# Designing an antibody Fv against an Oligoflexus response regulator

The target is a response regulator from Oligoflexus, possibly a single domain of it: MNILICEDDEDLASMLAEKFLDYFDDSVCTLVANGDLAAKELDATAYDFINLDMNVPGMKGHQIIRHVRDGQGPNRRTPIILLSAEVDDSTEEFANQAVVKIHKPVHMEKLLEIAAVMTNTFPKAME

The starting Fv, with each chain numbered sequentially: VH: EVQLVESGGGLVKPGGSLKLSCAASGFTFSSFYMSWVRQTPEKRLEWVAMINQGGSSTYYPDSVKGRFTISRDNAKNTLYLQMSSLRSEDTAMYYCARFAGFQALDYWGQGTLVTVSA VL: DIQMTQSPASQSASLGESVTITCLASQTIELILAWYQQKPGKSPQLLIYAASNLADGVPSRFSGSGSGTKFSFKISSLQAEDFVSYYCQQYLGRSFTFGGGTKLEIK

The two are predicted to dock like this:
């Protein structure tokens, strides 16, 4: 499973990568700290799953989503989790776009369960 | 067109066993988690089993754990449910369903009826 | 296990009206909730996934909303074929549970 993480908080980015790598067998994480770099990476490489922070340097999370969904690149349909500190619970913004918005603080167990559902990929040993 | 066709239902006595089959066509069977869901005479829907793409991981609710076994043969595009130690409360219409992750249980078969009666 | 409480168990309405069906989860399921329609003698059919996303081919008069523990399903401008049964289902994790169902009846 090929995962892109766009997050400028180094501690959170490292935690996300560690948790995804441990949870999903044979996974690979690519980390970027800048939205413009994320958009370039998403135009060039197909991913199975994308974890975006709303507020990063350069292109913001919602702008990255629109860039990817409106373009002709390999990630037009790739599942996205968007992490946001905003308490606005509007879900209609990303309806039918395979996007789940999660409010910070992040509960890692729930994040991993949502990622598993969105990618239809579950860990082997949950007992 | 995605199709799921269940078979193997019937009348069985309490304590008995029965094996259900579900023939899949119109999609890459080995790429999907598969599930069994039953509907009781009272019309309640109850999930009873799930299996991953390769068949190496299986999941059950406590109500059937140890009595039911889900399995699959990807070469034959077939899903199975082995039921043992059957009880009257296991009487239901048994549906085969495809689990599409974020898109939930997106295709269901027509069902096969299991009746457990003395 | 996550319990789903669906209400009402039955609802009467007239053609052209709107109805709302509610599901409550015993713990947060985020957005991971589906709605199904079941016509008499048929298997369930997916209408809505992830709380608010219409499955392919589902008419726009059907809608879903909610997150966390409270979810709503609405049918606007009821048509004759809509007077059937509806079920919600949580599918977070690998332990699925369904609501008790709602039978919609024509007045």
């Amino acid at each position: 499973m090929n995962i892109l993480i766009c997050e400028d908080d180094e501690d959170l980015a490292s935690m996300l990568a560690e948790k995804f790598l441990d949870y999903f067998d044979d996974s690979v994480c690519t980390l970027v700290a800048n939205g413009d770099l994320a958009a370039k990476e998403l135009d060039a490489t197909a991913y199975d799953f994308i974890n975006l922070d709303m507020n990063v340097p350069g292109m913001k999370g919602h702008q990255i989503i629109r860039h990817v969904r409106d373009g002709q690149g390999p990630n037009r349909r790739t599942p996205i989790i968007l992490l946001s500190a905003e308490v606005d619970d509007s879900t209609e913004e990303f309806a039918n776009q395979a996007v789940v918005k999660i409010h910070k603080p992040v509960h890692m167990e729930k994040l991993l369960e949502i990622a598993a559902v969105m990618t239809n990929t579950f860990p082997k040993a949950m007992e | 067109e995605v199709q799921l066709v269940e078979s193997g239902g019937g009348l069985v006595k309490p304590g008995g066993s029965l094996k259900l089959s579900c023939a899949a066509s119109g999609f890459t069977f080995s790429s999907f988690y598969m599930s069994w869901v039953r509907q009781t005479p009272e019309k309640r829907l109850e999930w009873v089993a799930m299996i991953n793409q390769g068949g190496s991981s299986t999941y059950y609710p406590d109500s059937v754990k140890g009595r039911f076994t889900i399995s699959r043969d990807n070469a034959k595009n077939t899903l199975y449910l082995q039921m043992s130690s059957l009880r009257s409360e296991d009487t239901a219409m048994y549906y085969c369903a495809r689990f599409a992750g974020f898109q939930a249980l997106d295709y269901w078969g027509q069902g096969t009826l299991v009746t457990v009666s003395a | 296990d996550i319990q789903m409480t669906q209400s009402p168990a039955s609802q009467s309405a007239s053609l052209g009206e709107s109805v709302t069906i509610t599901c409550l989860a015993s713990q947060t399921i985020e957005l991971i909730l589906a709605w199904y329609q079941q016509k008499p003698g048929k298997s369930p059919q997916l209408l809505i996934y992830a709380a608010s996303n219409l499955a392919d081919g589902v008419p726009s008069r059907f809608s879903g909303s909610g997150s966390g523990t409270k979810f709503s399903f609405k049918i606007s401008s009821l048509q004759a074929e809509d007077f059937v049964s509806y079920y919600c289902q949580q599918y977070l994790g690998r332990s699925f549970t369904f609501g008790g169902g709602t039978k919609l009846e024509i007045k």

All structures and outcomes here are computed predictions, with no laboratory measurement behind them.

## Trial 1: light Leu54Val

Light Leu54, in CDR-L2, only grazes target Asn96. Compared with the baseline, the starting design, the mutant shows essentially no change in predicted affinity. Valine grazes the same residue, so this side chain probably contributes little. The baseline stays.

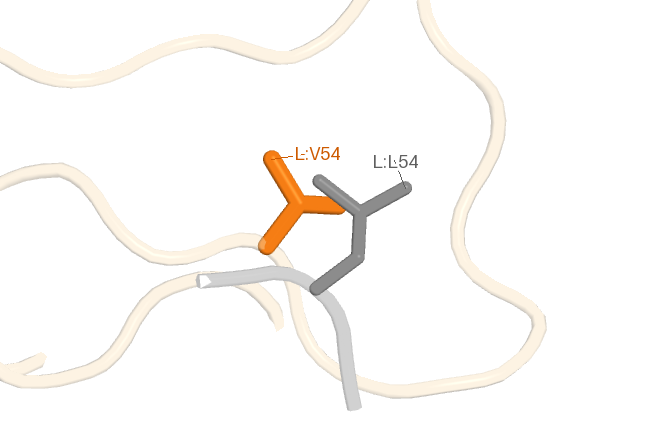
Light Leu54Val, with no target residue near enough to draw; close-ups show the old side chain in gray, the new in orange and target residues in blue. Only one of the repeated predictions is pictured each time, with dashes for its possible hydrogen bonds; some don't hold up in repeat predictions, and the text doesn't count them.

## Trial 2: light Ile32Val

Light Ile32, in CDR-L1, rests against Val117 on a target helix. The predicted verdict on Ile32Val is greatly reduced binding, and the mutation is dropped. The mutant cannot be placed reliably on the target. Valine is just one carbon smaller, which suggests that this hydrophobic contact needs a close fit.

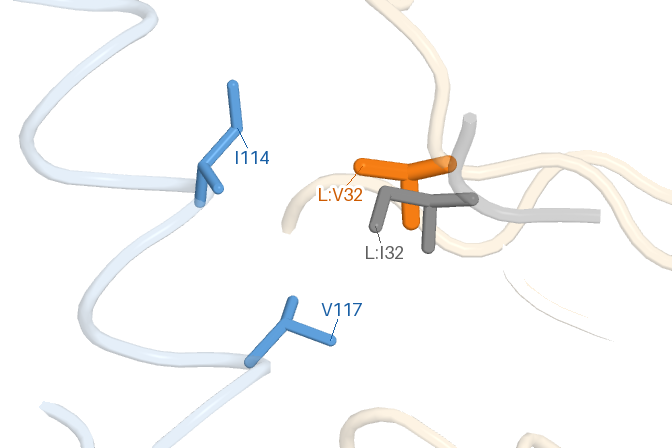
Light Ile32Val beside target Ile114 and Val117.

## Trial 3: heavy Phe99Leu + Gly101Ser

In CDR-H3, heavy Phe99 lies against target Phe122 and hydrogen-bonds through its backbone to Asn120, while heavy Gly101 brushes target Val117 and Asn120. Under these mutations, predicted affinity goes down sharply, and the baseline stays. No dependable arrangement of the complex emerges. Losing the aromatic ring or crowding the glycine position could be responsible, but the pair cannot be separated.

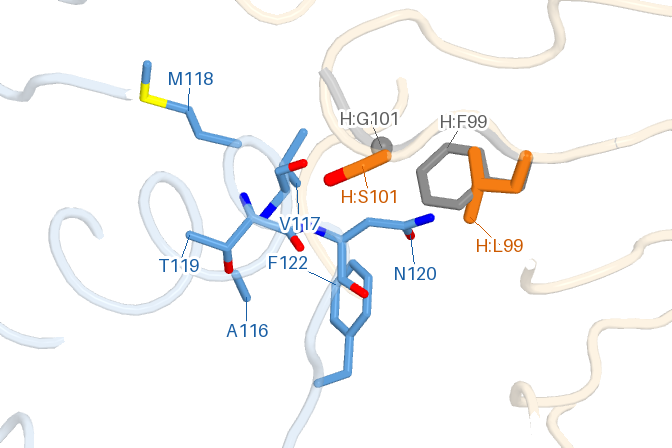
Heavy Phe99Leu + Gly101Ser, laid onto the earlier design's pose near target Val117, Asn120 and Phe122.

## Trial 4: light Ser95Lys

Light Ser95, in CDR-L3, has no lasting contact with the target. The prediction classes Ser95Lys as roughly affinity-neutral, so it is not kept. Lysine finds no partner either, which probably explains why the added charge matters so little.

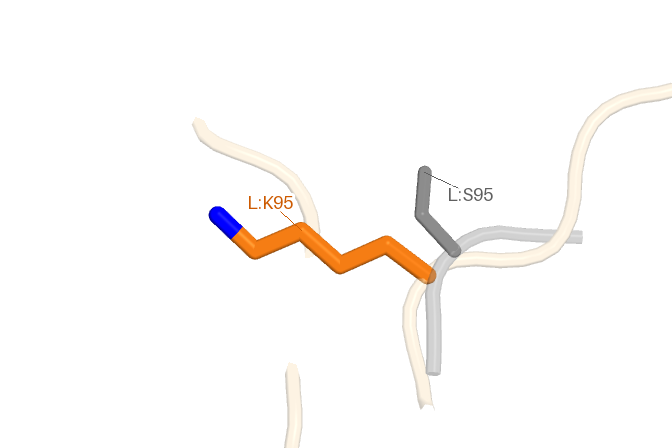
Light Ser95Lys, with no target residue near enough to draw.

## Trial 5: heavy Phe99Tyr

Heavy Phe99, which meets target Asn120 and Phe122, now acquires a hydroxyl group. Relative to the baseline, the binder carrying Phe99Tyr shows a gain in predicted affinity and becomes the new baseline.

Tyr99 lies against target Thr121 and hydrogen-bonds to its backbone. Heavy Trp47 and Met50 gain contact with target Phe122, and heavy Tyr33 with Thr121, although Tyr33 loses its bond to the Phe122 backbone and light Arg94 leaves that residue. A ring with a polar tip may help this target loop settle against the heavy chain.

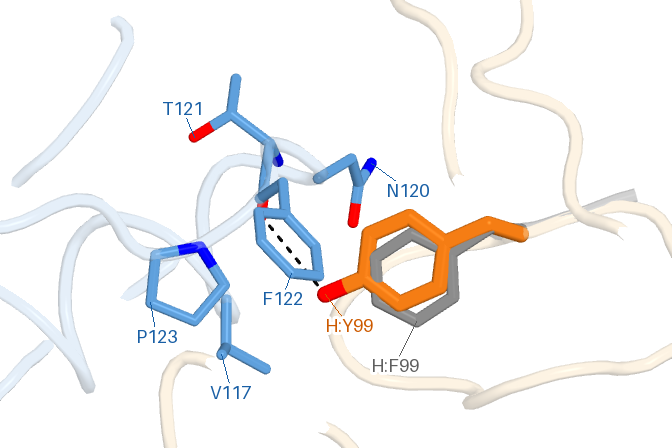
Heavy Phe99Tyr beside target Asn120, Thr121 and Phe122.

## Trial 6: light Leu31Gln

Light Leu31, in CDR-L1, touches Val100 on a target strand. The computed verdict on Leu31Gln is improved binding, and the mutation joins the baseline.

Gln31 keeps the Val100 contact, reaches target Thr91 and hydrogen-bonds to the backbone of Val99 and Lys101. An exposed strand edge offers unpaired backbone groups that an amide can satisfy and leucine cannot, a likely source of the gain. Heavy Phe102 also reaches target Pro79, while heavy Tyr99 loses its Thr121 contacts.

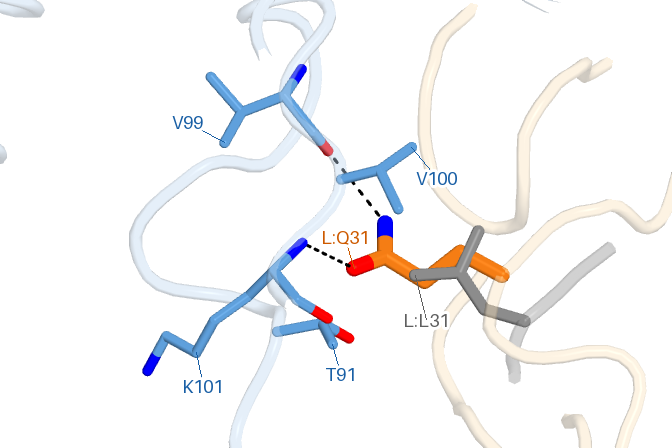
Light Leu31Gln beside target Thr91, Val99, Val100 and Lys101.

## Trial 7: light Leu54Ile + Asp56Phe

In this baseline, light Leu54 touches target Asn96 and bonds to it through its own backbone, and light Asp56 forms a salt bridge with target Arg77. With both replaced, predicted affinity goes down, and neither mutation is kept.

Ile54 retains only the backbone bond, Phe56 has no stable partner, and heavy Phe102 leaves target Pro79. The lost charge pair is a plausible cause, though neither mutation is tested alone.

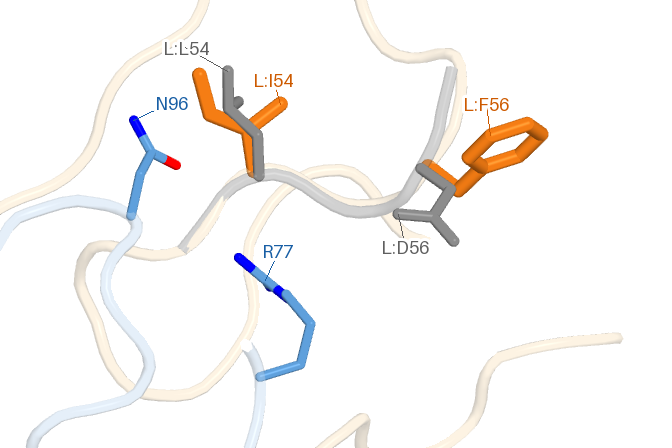
Light Leu54Ile + Asp56Phe near target Arg77 and Asn96.

## Trial 8: light Leu92Tyr

Light Leu92, in CDR-L3, sits against Lys110, Glu113 and Ile114 on the target helix. Leu92Tyr is predicted to be affinity-reducing and is set aside. Tyrosine keeps only the Ile114 contact. Its flat, rigid ring probably fits between the helix side chains less well than a compact, branched leucine.

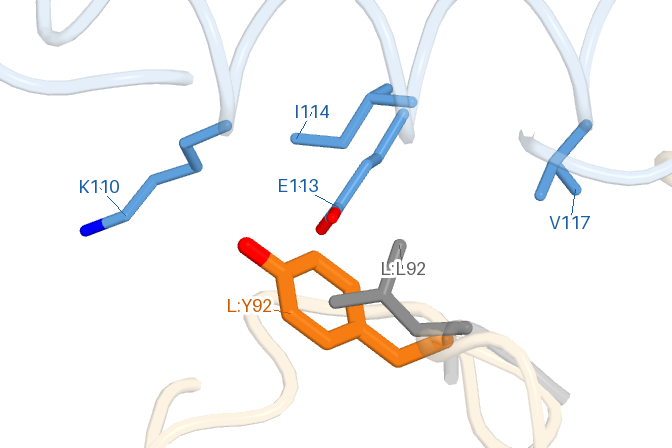
Light Leu92Tyr beside target Lys110, Glu113, Ile114 and Val117.

## Trial 9: light Tyr91Ile

The neighboring light Tyr91 leans on target Val117. Against the baseline, the Tyr91Ile binder shows a loss of predicted affinity, so tyrosine stays. Isoleucine still touches Val117, and heavy Tyr99 even gains contacts with target Asn120 and Thr121. The contacts do not explain the loss; the ring may help support the surrounding binder loops.

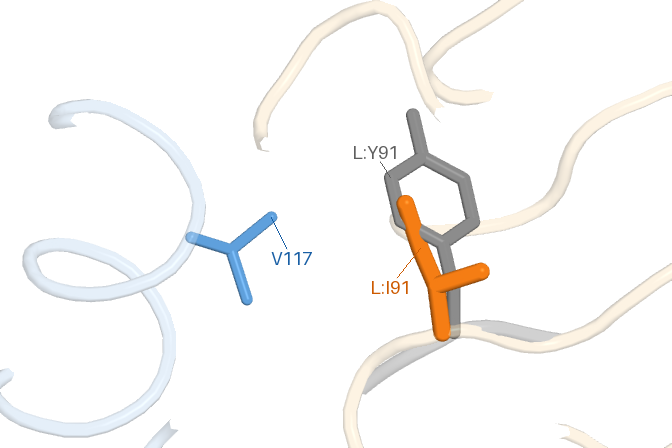
Light Tyr91Ile beside target Val117.

## Trial 10: light Asn53Thr

Light Asn53, in CDR-L2, touches target Asn96 and hydrogen-bonds to the backbone of Asn96, Gln97 and Ala98. The modelled verdict on Asn53Thr is reduced binding, leaving the baseline in place.

Threonine still touches Asn96 but makes none of those bonds, and light Gln31 loses its bond to target Val99. A short, branched side chain with one hydroxyl apparently cannot replace the amide's hold on this loop.

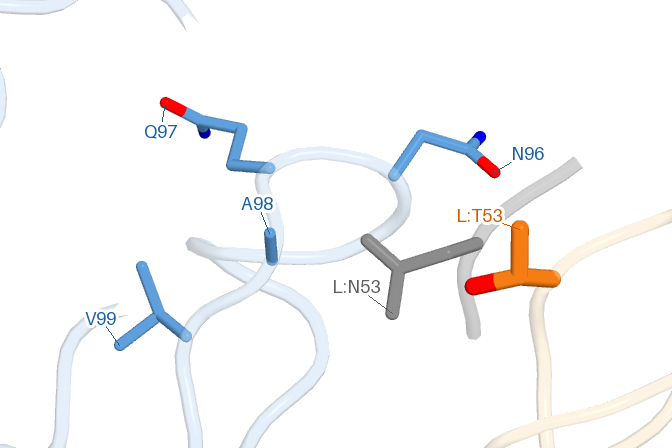
Light Asn53Thr beside target Asn96, Gln97, Ala98 and Val99.

## Trial 11: light Ile32Met

Light Ile32 now contacts both Ile114 and Val117 of the target. Under Ile32Met, predicted affinity falls steeply, and the mutation is rejected.

Methionine keeps both contacts, and light Arg94 gains a salt bridge with target Glu113. However, heavy Tyr33 loses target Thr121, and heavy Met50 and Tyr59 lose Phe122. The longer side chain may shift the whole Fv. Together with the valine result, this suggests that shape matters here as well as hydrophobicity.

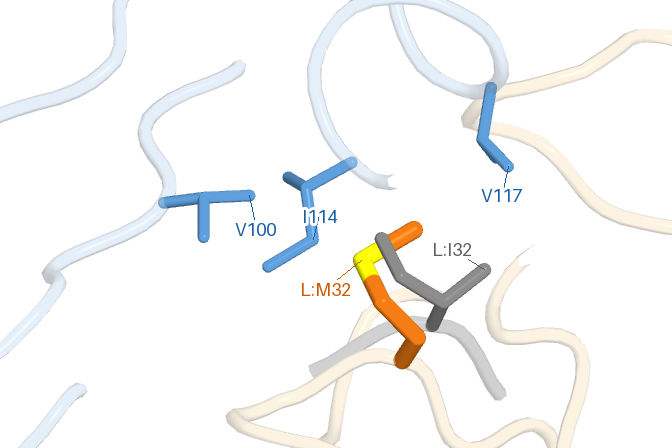
Light Ile32Met beside target Val100, Ile114 and Val117.

## Trial 12: light Gln31Met + Arg94Lys

Light Gln31 bonds to the target strand at Val99 and Lys101, while light Arg94, in CDR-L3, lies along target Phe122, Pro123 and Ala125. The double mutant is classed as strongly affinity-reducing in the prediction and is discarded.

Met31 touches target Thr91 and Val100 but has no amide for the strand bonds. Lys94 only skims Phe122 and Pro123, and light Ser52 loses target Ala95 and Asn96. Either mutation could account for the drop.

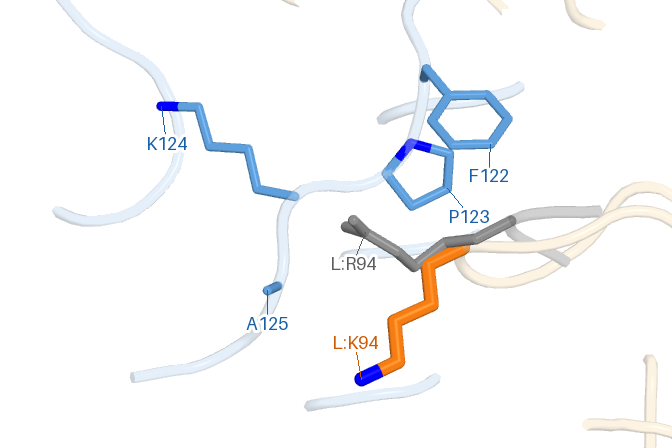
Light Arg94Lys beside target Phe122, Pro123, Lys124 and Ala125.

## Trial 13: light Ile32Phe + Asn53Tyr

Light Ile32 meets target Ile114 and Val117, and light Asn53 holds the target backbone from Asn96 to Ala98. Compared with the baseline, the binder with aromatic rings at both positions shows a large loss of predicted affinity and is not carried forward.

Phe32 adds target Met118 to its contacts, and Tyr53 preserves the backbone bonds. Yet heavy Phe102 loses target Pro79 and Val100, and light Glu30 loses Lys110. The extra bulk may displace neighboring contacts, though neither ring can be singled out.

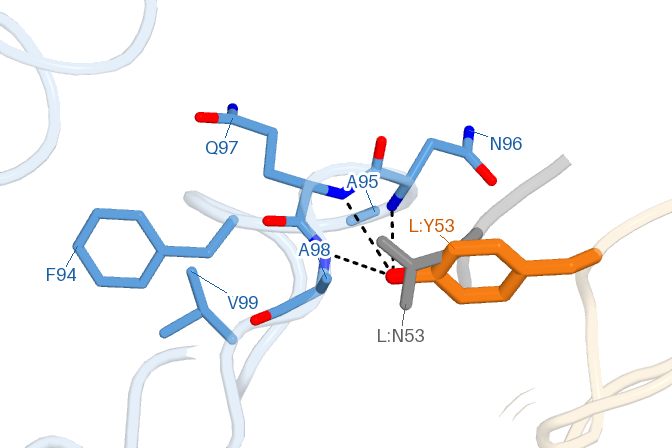
Light Asn53Tyr beside the target segment from Phe94 to Val99.

## Trial 14: light Asn53Gln

Light Asn53, bonded to target Asn96, Gln97 and Ala98, is lengthened by one methylene. The predicted verdict is weaker binding, so asparagine stays. Gln53 touches target Ala95 and keeps only the bond to Asn96, while light Gln31 again loses its Val99 bond. The amide probably overshoots its best position.

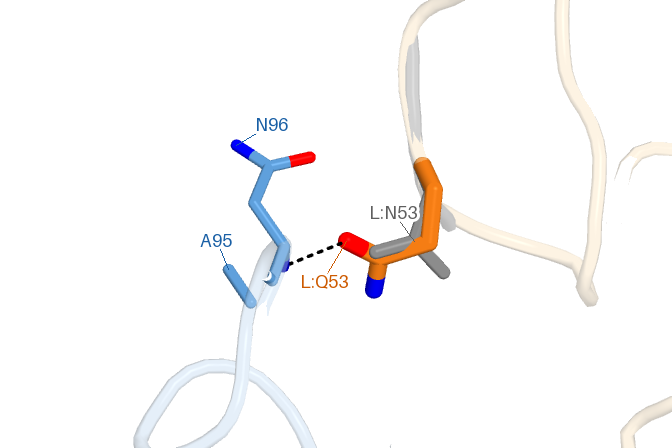
Light Asn53Gln near target Ala95 and Asn96, with the old binder laid onto the new pose.

## Trial 15: light Gln31Asn

Light Gln31, which touches target Thr91 and Val100 and bonds to Val99 and Lys101, is shortened by one methylene. Under Gln31Asn, predicted affinity goes down sharply, and the baseline stays.

Asn31 makes no strand bonds and only brushes Val100. Light Ser52 also loses its bond to target Asn96, and light Asp56 its salt bridge with Arg77. The amide evidently needs glutamine's reach.

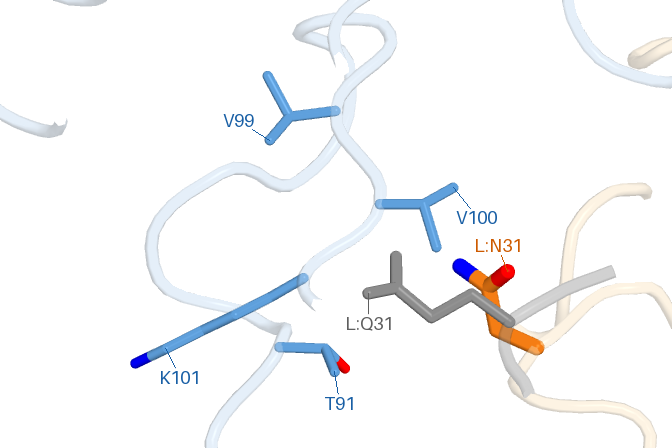
Light Gln31Asn beside target Thr91, Val99, Val100 and Lys101.

## Trial 16: heavy Phe32Tyr + Tyr33Ile

In CDR-H1, heavy Phe32 has no persistent target contact, while heavy Tyr33 touches target Thr121 and Phe122. The pair is predicted to be affinity-enhancing and enters the baseline.

Tyr32 grazes target Asn120, and Ile33 keeps Phe122. In CDR-H2, heavy Met50 gains target Pro123, Asn52 gains Phe122, and Gln53 bonds to the Asn120 backbone. Light Arg94 and Phe96 leave Phe122, and the Arg77 salt bridge disappears. A smaller residue at heavy 33 may let the target loop approach CDR-H2, but the credit belongs to the pair.

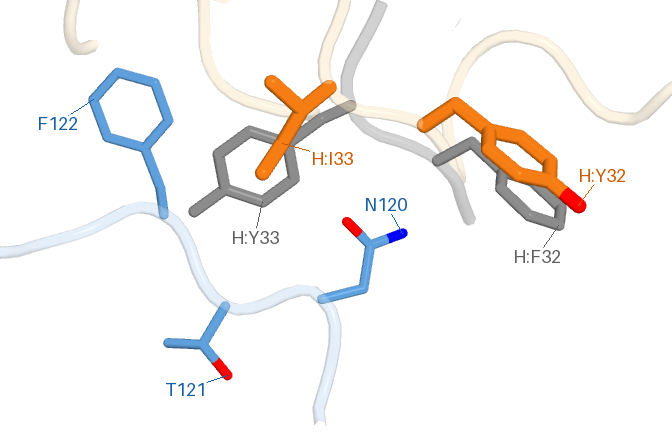
Heavy Phe32Tyr + Tyr33Ile beside target Asn120, Thr121 and Phe122.

## What the predictions favor

The best design carries heavy Phe32Tyr + Tyr33Ile + Phe99Tyr and light Leu31Gln. Its interface is modelled with confidence, and its predicted binding is far better than that of the start.

Its sequence is: VH: EVQLVESGGGLVKPGGSLKLSCAASGFTFSSYIMSWVRQTPEKRLEWVAMINQGGSSTYYPDSVKGRFTISRDNAKNTLYLQMSSLRSEDTAMYYCARYAGFQALDYWGQGTLVTVSA VL: DIQMTQSPASQSASLGESVTITCLASQTIEQILAWYQQKPGKSPQLLIYAASNLADGVPSRFSGSGSGTKFSFKISSLQAEDFVSYYCQQYLGRSFTFGGGTKLEIK

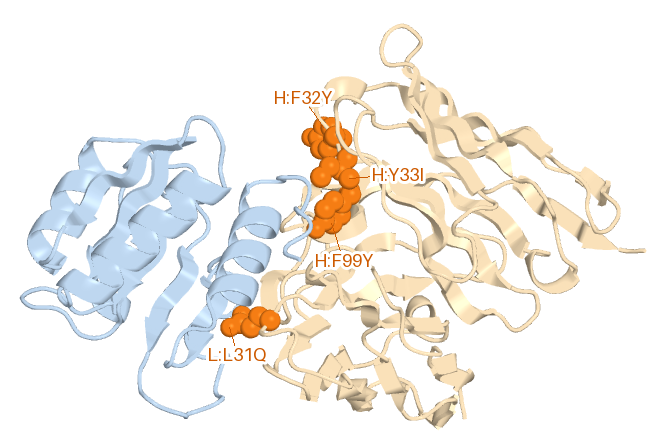
The final complex, with the target in pale blue, the binder in pale orange and side chains that differ from the start as orange spheres.

On the target helix from Lys110 to Met118, the predictions favor closely fitted hydrophobic side chains: isoleucine at light 32, tyrosine at light 91 and leucine at light 92. Heavy Phe102, never mutated, links this helix to target Pro79, Ala98 and Val100.

Along the target backbone from Asn96 to Lys101, they favor amides of the proper length: glutamine at light 31 for the strand and asparagine at light 53 for the loop.

Around target Asn120 to Pro123, they favor tyrosine at heavy 99, although its direct contacts do not persist, and the heavy Tyr32 and Ile33 pair, with CDR-H2 gathered around Phe122.

The changes to avoid are resizing light Ile32, lengthening or shortening the two amides, and exchanging ring and branched side chains at light 91 or 92. Heavy Gly101 and light Asp56 and Arg94 are changed only in unfavorable pairs, so their individual roles remain uncertain. The peripheral mutations light Leu54Val and Ser95Lys offer no predicted gain.